# Mutating a minibinder against PTS sorbose transporter subunit IIB

The target was subunit IIB of the PTS sorbose transporter from Salmonella enterica.

Target sequence: MDCTVIVATHGKLANELIETVAMLVGRYEDVRTLDFMPGENVEGLILKMKRVVDAVPGDMPVLFVVDMFSGSPFNASTYFVKQRKNTRVVAGVNIPMLVNIFLERQESTSLDHLVDIAITVGQSSIKPL

Starting minibinder: KRLTFEEYDKLSMEGNDEFIKLNDKYVDKLIEADKKGELTEEVIKKALKEFVEEFKEYKKKNQ

Here is the predicted structure of the unmutated complex.
Amino acid sequence: MDCTVIVATHGKLANELIETVAMLVGRYEDVRTLDFMPGENVEGLILKMKRVVDAVPGDMPVLFVVDMFSGSPFNASTYFVKQRKNTRVVAGVNIPMLVNIFLERQESTSLDHLVDIAITVGQSSIKPL
Amino acid sequence: KRLTFEEYDKLSMEGNDEFIKLNDKYVDKLIEADKKGELTEEVIKKALKEFVEEFKEYKKKNQ
Repeated sequence: MDCTVIVATHGKLANELIETVAMLVGRYEDVRTLDFMPGENVEGLILKMKRVVDAVPGDMPVLFVVDMFSGSPFNASTYFVKQRKNTRVVAGVNIPMLVNIFLERQESTSLDHLVDIAITVGQSSIKPL
Repeated sequence: KRLTFEEYDKLSMEGNDEFIKLNDKYVDKLIEADKKGELTEEVIKKALKEFVEEFKEYKKKNQ
């Protein structure tokens, strides 16, 4: 499935996550990053995110991957999840989650299946020795 | 005076399910404005102010 992944985080974390993933499995197309920097206004966040979404082909699926559940990147993404077809969000991003999203998205038949993969991998990767 | 994302995120961390419910209501207002071609920064600011005020009133009642 062709889809666009938008990684949106507080600060520059989205960029650093993508750079780290690139070290592990290379660079993938249709990946966008969005940083929400100190001093930005909340009313502008949806508009900032909208500029990124508007650059995506209109019927292409979009998966938002965000740092914090209920944080400003998450809440801003809910505007798009609610009104745009084939759009989902997952929070609590980590490196294994992103790696597996990029490796599995071509063979995934739906965003819901890709979200299930992201959750399963992301959670199972958090464990003690 | 504008609400920074830091102030917003502090509120969101204090408000679990109710903050998310009020965010959903706020998002609905923005979707309706967008349908009318009226999704401007001023409309978003007004709706956001109402949302934040509603949440602060909820917290006051449930302290």

All structures and mutation effects described here came from computation, not from experiments.

## Step 1: D9G

Asp9, in the binder's first helix, hydrogen-bonded to the target's His10 and Ser72, including the Ser72 backbone. Replacing it with glycine was predicted to weaken binding greatly, and the starting design remained the incumbent, the best so far. No reliable bound structure emerged. Glycine has no side chain to make those bonds, and it may also have loosened the helix.

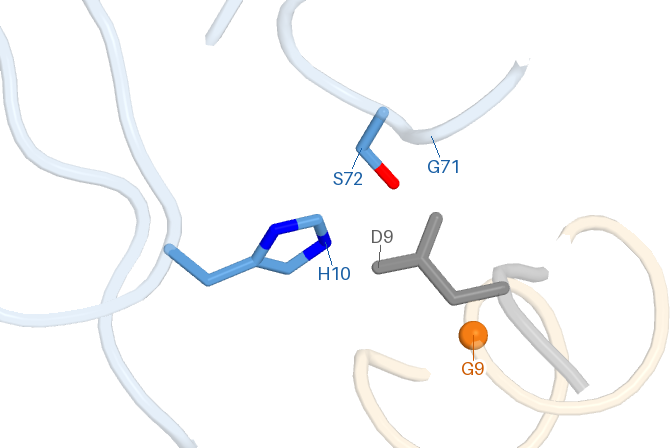
D9G, with the old side chain in gray, the new residue in orange and the target's His10, Gly71 and Ser72 in blue. Throughout, dashed lines are the polar contacts of just the one model drawn; the text goes by what most predictions agree on, which may be fewer bonds.

## Step 2: N23M and L39F

Asn23, in the binder's second helix, touched target Asn75 and hydrogen-bonded to Thr78, while the binder's loop residue Leu39 rested on target Tyr79. With both mutated, the modelled interaction got weaker, and the pair was dropped.

Met23 kept both neighbors but lost the hydrogen bond, and Phe39 reached target Ile46, Leu47 and Lys50 as well as Tyr79. Binder Asp34 gained a salt bridge to target Lys50, but binder Leu3 lost its backbone bond to target Val42. The losses may have outweighed the added contacts.

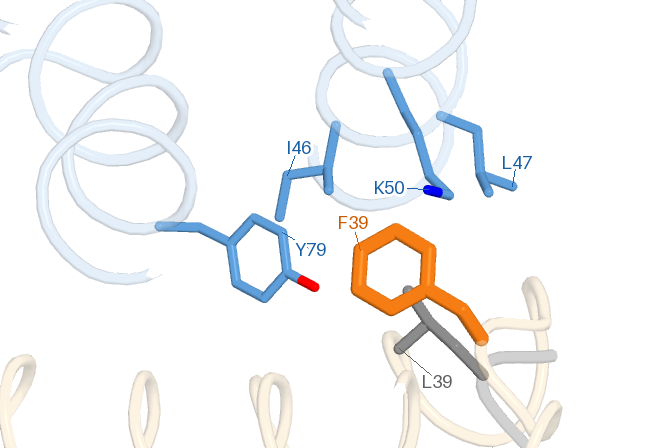
L39F beside target Ile46, Leu47, Lys50 and Tyr79.

## Step 3: E41K

Glu41, in the binder's third helix, lay against target Leu47. Reversing its charge was predicted to be harmless but brought no gain, so the incumbent stayed. Lys41 only grazed target Glu43 and Leu47, suggesting that this position contributed little.

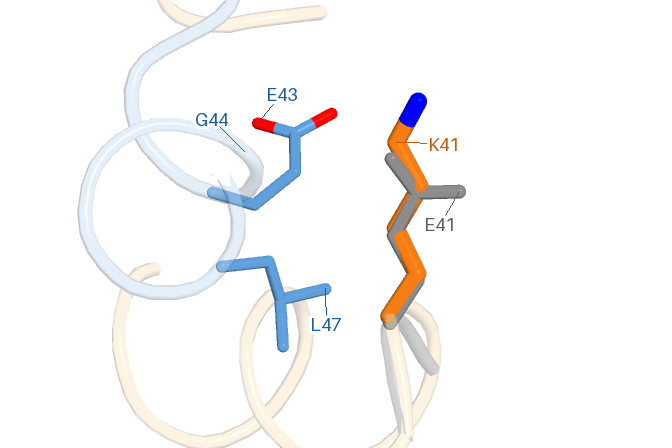
E41K near target Glu43, Gly44 and Leu47.

## Step 4: D28Y

The binder's Asp28 formed a salt bridge from the second helix to target Lys82. Tyrosine here was predicted to be harmful and was not kept. The variant could not be placed on the target with confidence, plausibly because a neutral ring could not replace the charge pairing.

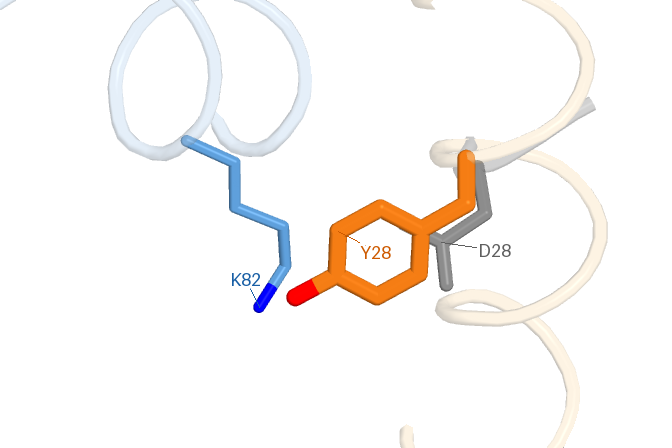
D28Y with the target's Lys82.

## Step 5: D9N and L30F

This step changed binder Asp9, the partner of target His10 and Ser72, and binder Leu30, which met target Tyr79 from the second helix. The variant was predicted to bind far more weakly and was discarded. Its position on the target was uncertain. Losing the aspartate's charge, crowding Tyr79 or both could have been responsible.

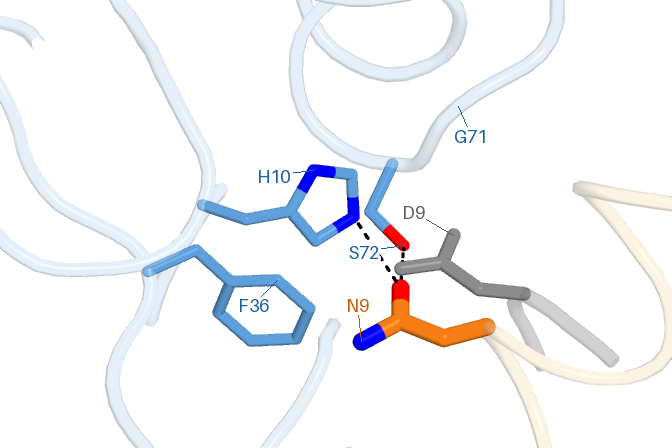
D9N among target His10, Phe36, Gly71 and Ser72.

## Step 6: L48H

Leu48, in the binder's third helix, sat against target Val42 and Glu43. Histidine was predicted to weaken binding, so leucine stayed. His48 touched the same residues, and binder Ser12 even gained a hydrogen bond to target Ser70. The contacts did not explain the decline, though a polar ring may suit the greasy Val42 less well.

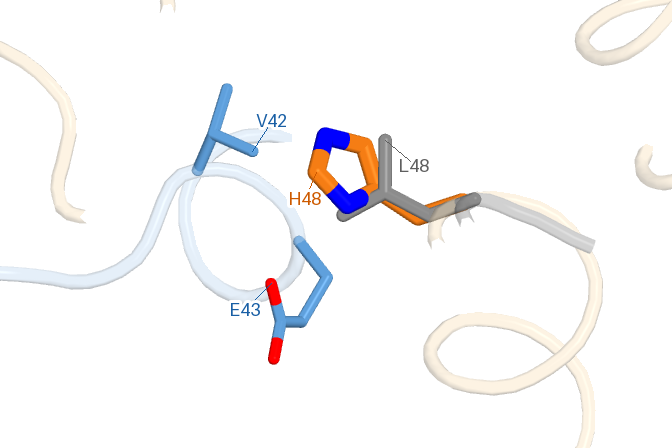
L48H next to target Val42 and Glu43.

## Step 7: L30K and I31V

The binder's Leu30 and Ile31 both leaned on target Tyr79, and Ile31 also reached target Gln83. Mutating them together made the modelled interaction weaker, and neither change was retained. There was no dependable complex to inspect. Adding a charge and shortening its neighbor probably reduced the hydrophobic cover for Tyr79, but their effects could not be separated.

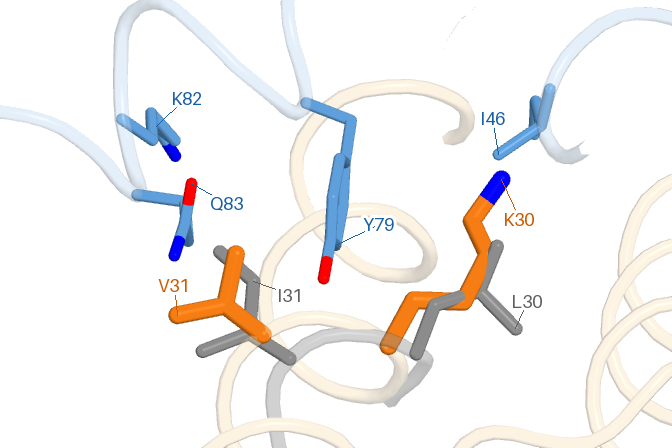
L30K and I31V with target Ile46, Tyr79, Lys82 and Gln83.

## Step 8: E6S

From the binder's first helix, Glu6 hydrogen-bonded to the backbone of Gly39 in a target loop. Serine was predicted to be very harmful, leaving the incumbent unchanged. The binding mode was unresolved, but serine was probably too short to reach that loop, and it lacked glutamate's charge.

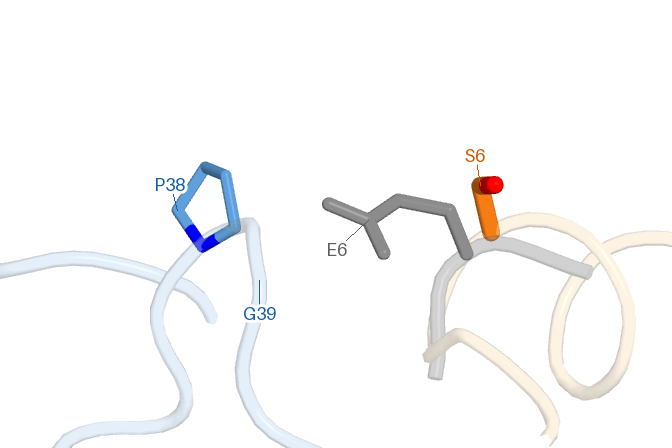
E6S beside target Pro38 and Gly39.

## Step 9: L48A

Alanine replaced binder Leu48, the residue lying against target Val42 and Glu43. The modelled interaction got much weaker, and the mutation was rejected. No convincing complex was found. A lone methyl group probably left a gap where leucine had covered Val42, which would also explain why the bulkier histidine had cost less.

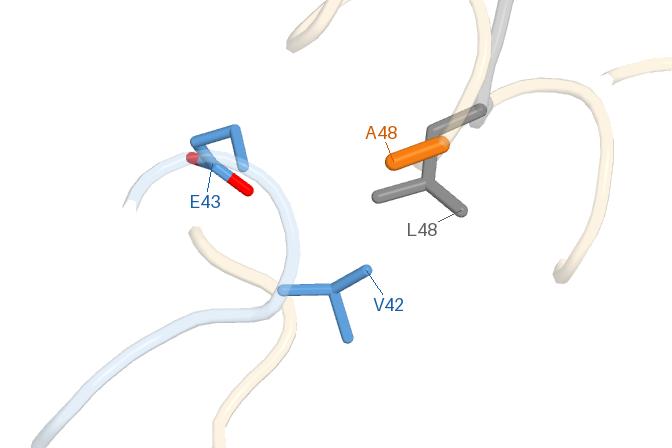
L48A facing target Val42 and Glu43.

## Step 10: E6D

This mutation shortened binder Glu6, the partner of the target's Gly39 backbone, by one carbon while keeping its charge. The variant was predicted to bind more weakly and was set aside. Its placement was unreliable. Since the penalty was smaller than serine's, charge may have helped, but reach appeared to matter too.

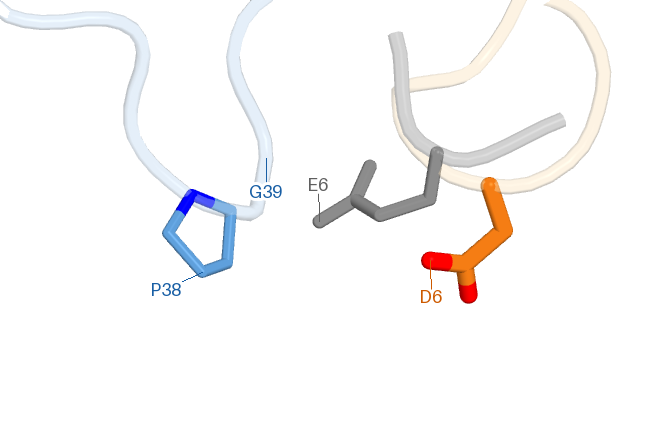
E6D near target Pro38 and Gly39.

## Step 11: S12H

Ser12, in the binder's first helix, hydrogen-bonded to the backbone of target Ser70. Swapping in histidine was predicted to be harmful, so serine remained. The modelling did not settle on a bound arrangement. A small hydroxyl could tuck close to this target loop, where a ring may not have fitted.

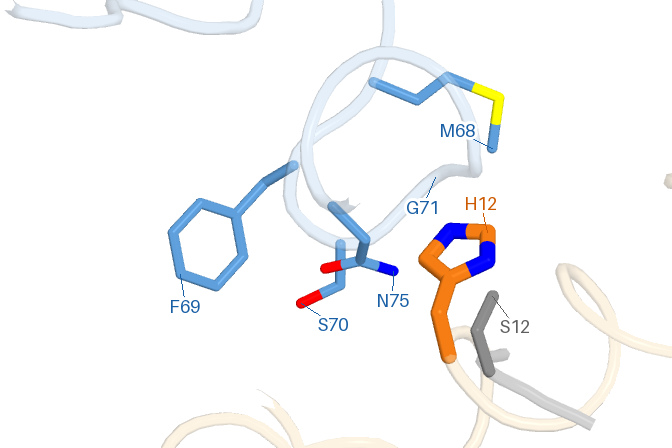
S12H with target Met68, Phe69, Ser70, Gly71 and Asn75.

## Step 12: I31D and D34S

Binder Ile31 contacted target Tyr79 and Gln83, and binder Asp34, a helical turn away, hydrogen-bonded to the same tyrosine. Together, the mutations were predicted to weaken binding sharply and were not adopted. No trustworthy structure resulted. Tyr79 may have lost a hydrophobic neighbor and a polar partner at once, though neither mutation was tested alone.

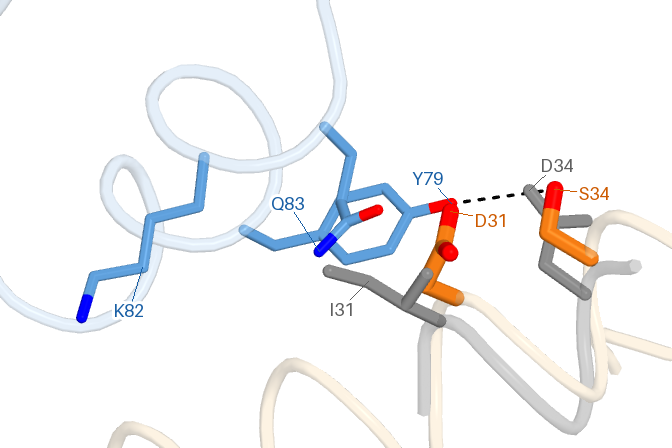
I31D and D34S around target Tyr79, Lys82 and Gln83.

## Step 13: E6H

Histidine took the place of binder Glu6, which had bonded to the target's Gly39 backbone. The modelled interaction got weaker, and the incumbent stood.

His6 made no lasting contact with the target. Binder Ser12 gained contact with target Ser70, but binder Arg2 and Phe5 lost their packing against target Asn41 and Glu40, respectively, and binder Tyr8 lost its hydrogen bond to target Asn75. Glutamate's combination of length and charge may have steadied this whole end of the interface.

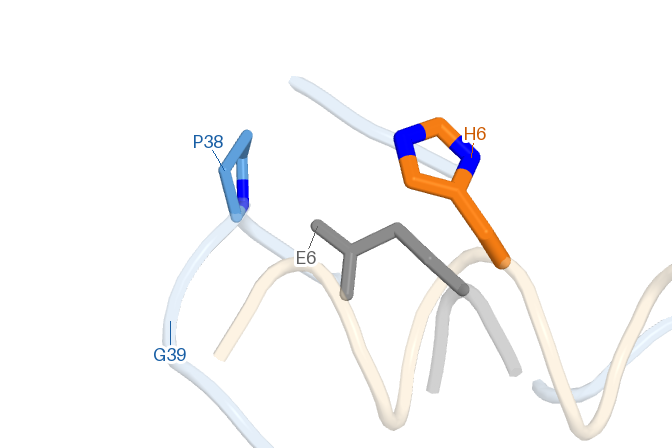
E6H alongside target Pro38 and Gly39.

## Step 14: I20S and E41R

Ile20, in the binder's second helix, nestled against target Phe69 and Ser70, while binder Glu41 touched target Leu47. The double mutant was predicted to bind more weakly and was dropped. Ser20 had no stable target contact, whereas Arg41 still met Leu47. Lost hydrophobic contact at position 20 was the likelier cause, since position 41 had tolerated lysine, but this step did not isolate it.

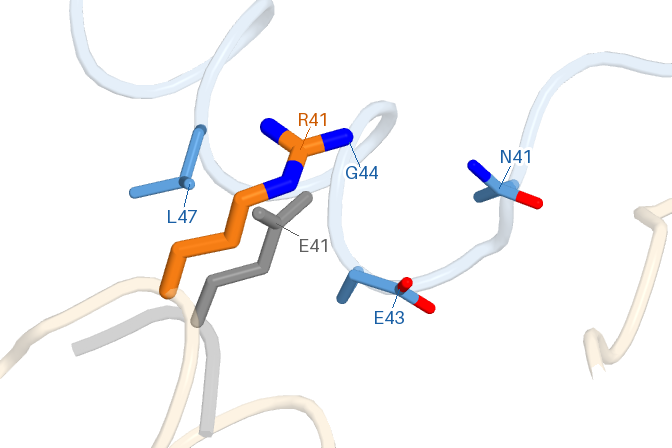
E41R with target Asn41, Glu43, Gly44 and Leu47.

## Step 15: L30H

Binder Leu30, which rested on target Tyr79, was now mutated alone. Histidine was predicted to be very harmful and was not carried forward. The bound geometry could not be established. A flat, polar ring was probably a poor substitute for leucine's nonpolar surface beside the tyrosine.

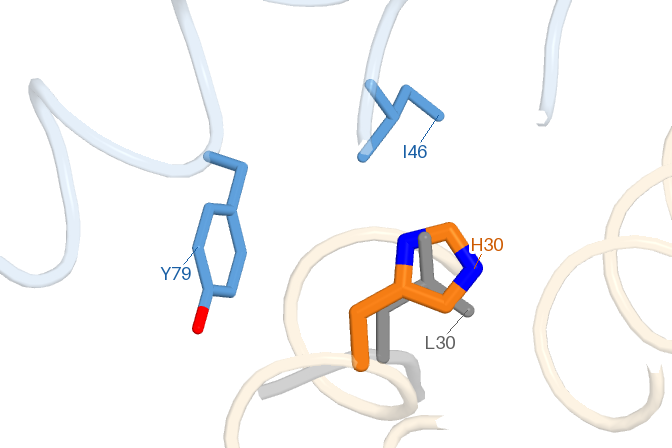
L30H next to target Ile46 and Tyr79.

## Step 16: M13Q and I31L

Met13, in the binder's first helix, contacted target Met68, and binder Ile31 lay against target Tyr79 and Gln83. With both mutations, the design was predicted to bind more tightly, and it became the new incumbent.

Gln13 only brushed Met68, while Leu31 kept both of isoleucine's partners and added target Lys82. Binder Ser12 gained a hydrogen bond to target Ser70, binder Asn16 settled against that serine, and binder Asn23 bonded to the backbone of target Asn75. Binder Leu39 lost touch with Tyr79. Leucine's different branching may have improved the fit, but either mutation could have driven the gain.

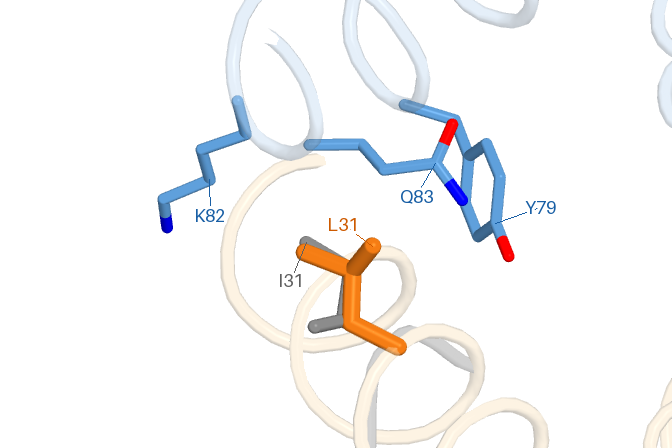
I31L among target Tyr79, Lys82 and Gln83.

## Step 17: N16S

In the new incumbent, Asn16 of the second helix touched target Ser70. Serine was predicted to leave binding about the same, so asparagine was retained. Ser16 made only glancing contact with Ser70, which suggested that this recently gained contact carried little weight.

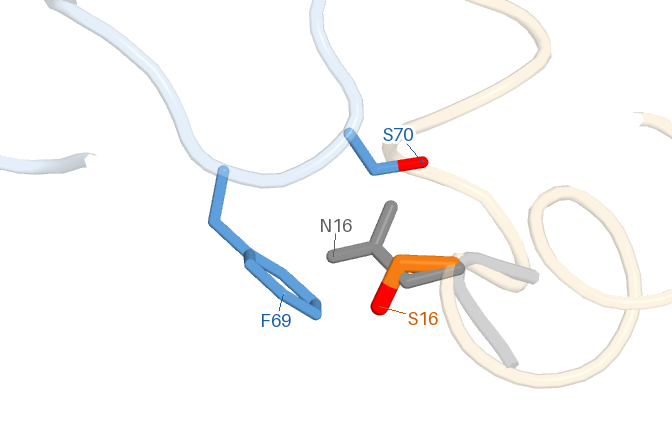
N16S near target Phe69 and Ser70.

## Step 18: L30Y and L39Y

Tyrosines replaced binder Leu30, still against target Tyr79, and binder Leu39, now against target Leu47. The modelled interaction got far weaker, and both leucines stayed. The variant had no well-defined position on the target. Two large rings may have crowded this patch. Every variant with a ring at position 30 had fared much worse, although only histidine was tested alone.

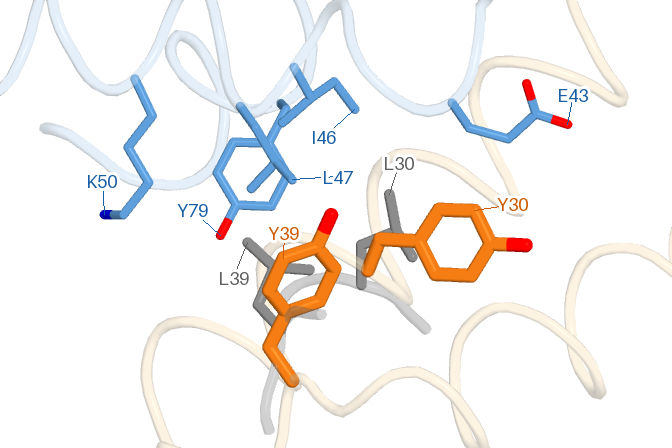
L30Y and L39Y, laid onto the earlier design's pose, with target Glu43, Ile46, Leu47, Lys50 and Tyr79.

## Step 19: F5I

Phe5, in the incumbent's first helix, contacted target His10, Phe36, Met37 and Pro38. Isoleucine was predicted to strengthen binding, and the mutation was kept.

Ile5 held on to Phe36, traded the other contacts for target Glu40 and Leu45, and restored a backbone hydrogen bond to Glu40 seen in the starting design. Binder Arg2 regained its salt bridge to target Glu43, while binder Leu3 and Glu6 gained packing against target Val42 and Pro38, respectively. The smaller hydrophobic side chain may have let the binder's N-terminal end sit more snugly.

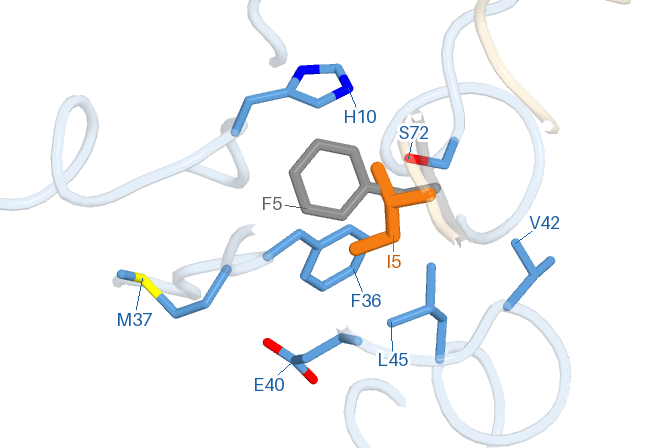
F5I surrounded by target His10, Phe36, Met37, Glu40, Val42 and Leu45.

## The final design: F5I, M13Q and I31L

The best design carried these three mutations and was predicted to bind far more tightly than the starting one, with a confidently modelled interface.

Final sequence: KRLTIEEYDKLSQEGNDEFIKLNDKYVDKLLEADKKGELTEEVIKKALKEFVEEFKEYKKKNQ

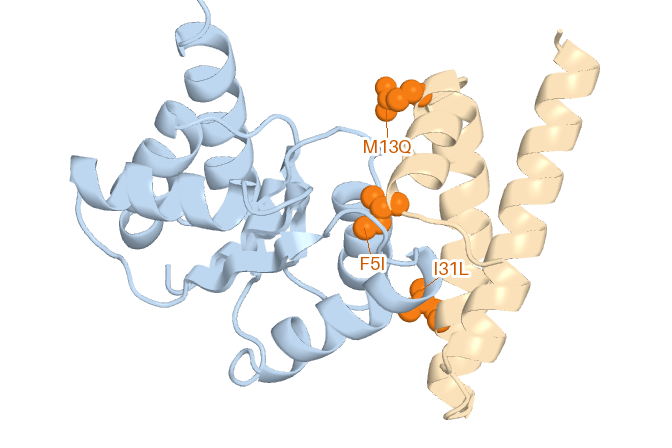
The whole final complex, with the target in pale blue, the binder in pale orange and the side chains from F5I, M13Q and I31L as orange spheres.

## What this target wants from a binder

Along the binder's first helix, the predictions favored precisely sized polar groups: a long acidic Glu6 for the target's Gly39 backbone, Asp9 for target His10 and Ser72, and a small Ser12 for target Ser70. At binder position 5, they preferred isoleucine to phenylalanine beside target Phe36 and Leu45, with backbone hydrogen bonds to target Glu40 and Val42 nearby.

Around the target's Tyr79, they favored aliphatic side chains, the binder's Leu30 and Leu31, along with an acidic Asp28 to pair with target Lys82. Binder position 48 did best with leucine's hydrophobic bulk against target Val42. Keeping the binder's hydrophobic Ile20 and hydrogen-bonding Asn23 and Asp34 also looked useful, though that evidence came only from paired mutations. Binder positions 16 and 41 each tolerated a substitution.

The predictions argued against shortening or neutralizing the acids at binder positions 6, 9 and 28, placing rings at 12 or 30, adding charge at 30 or 31, and making position 48 small or polar. They favored modest changes in side-chain shape that left the polar anchors intact.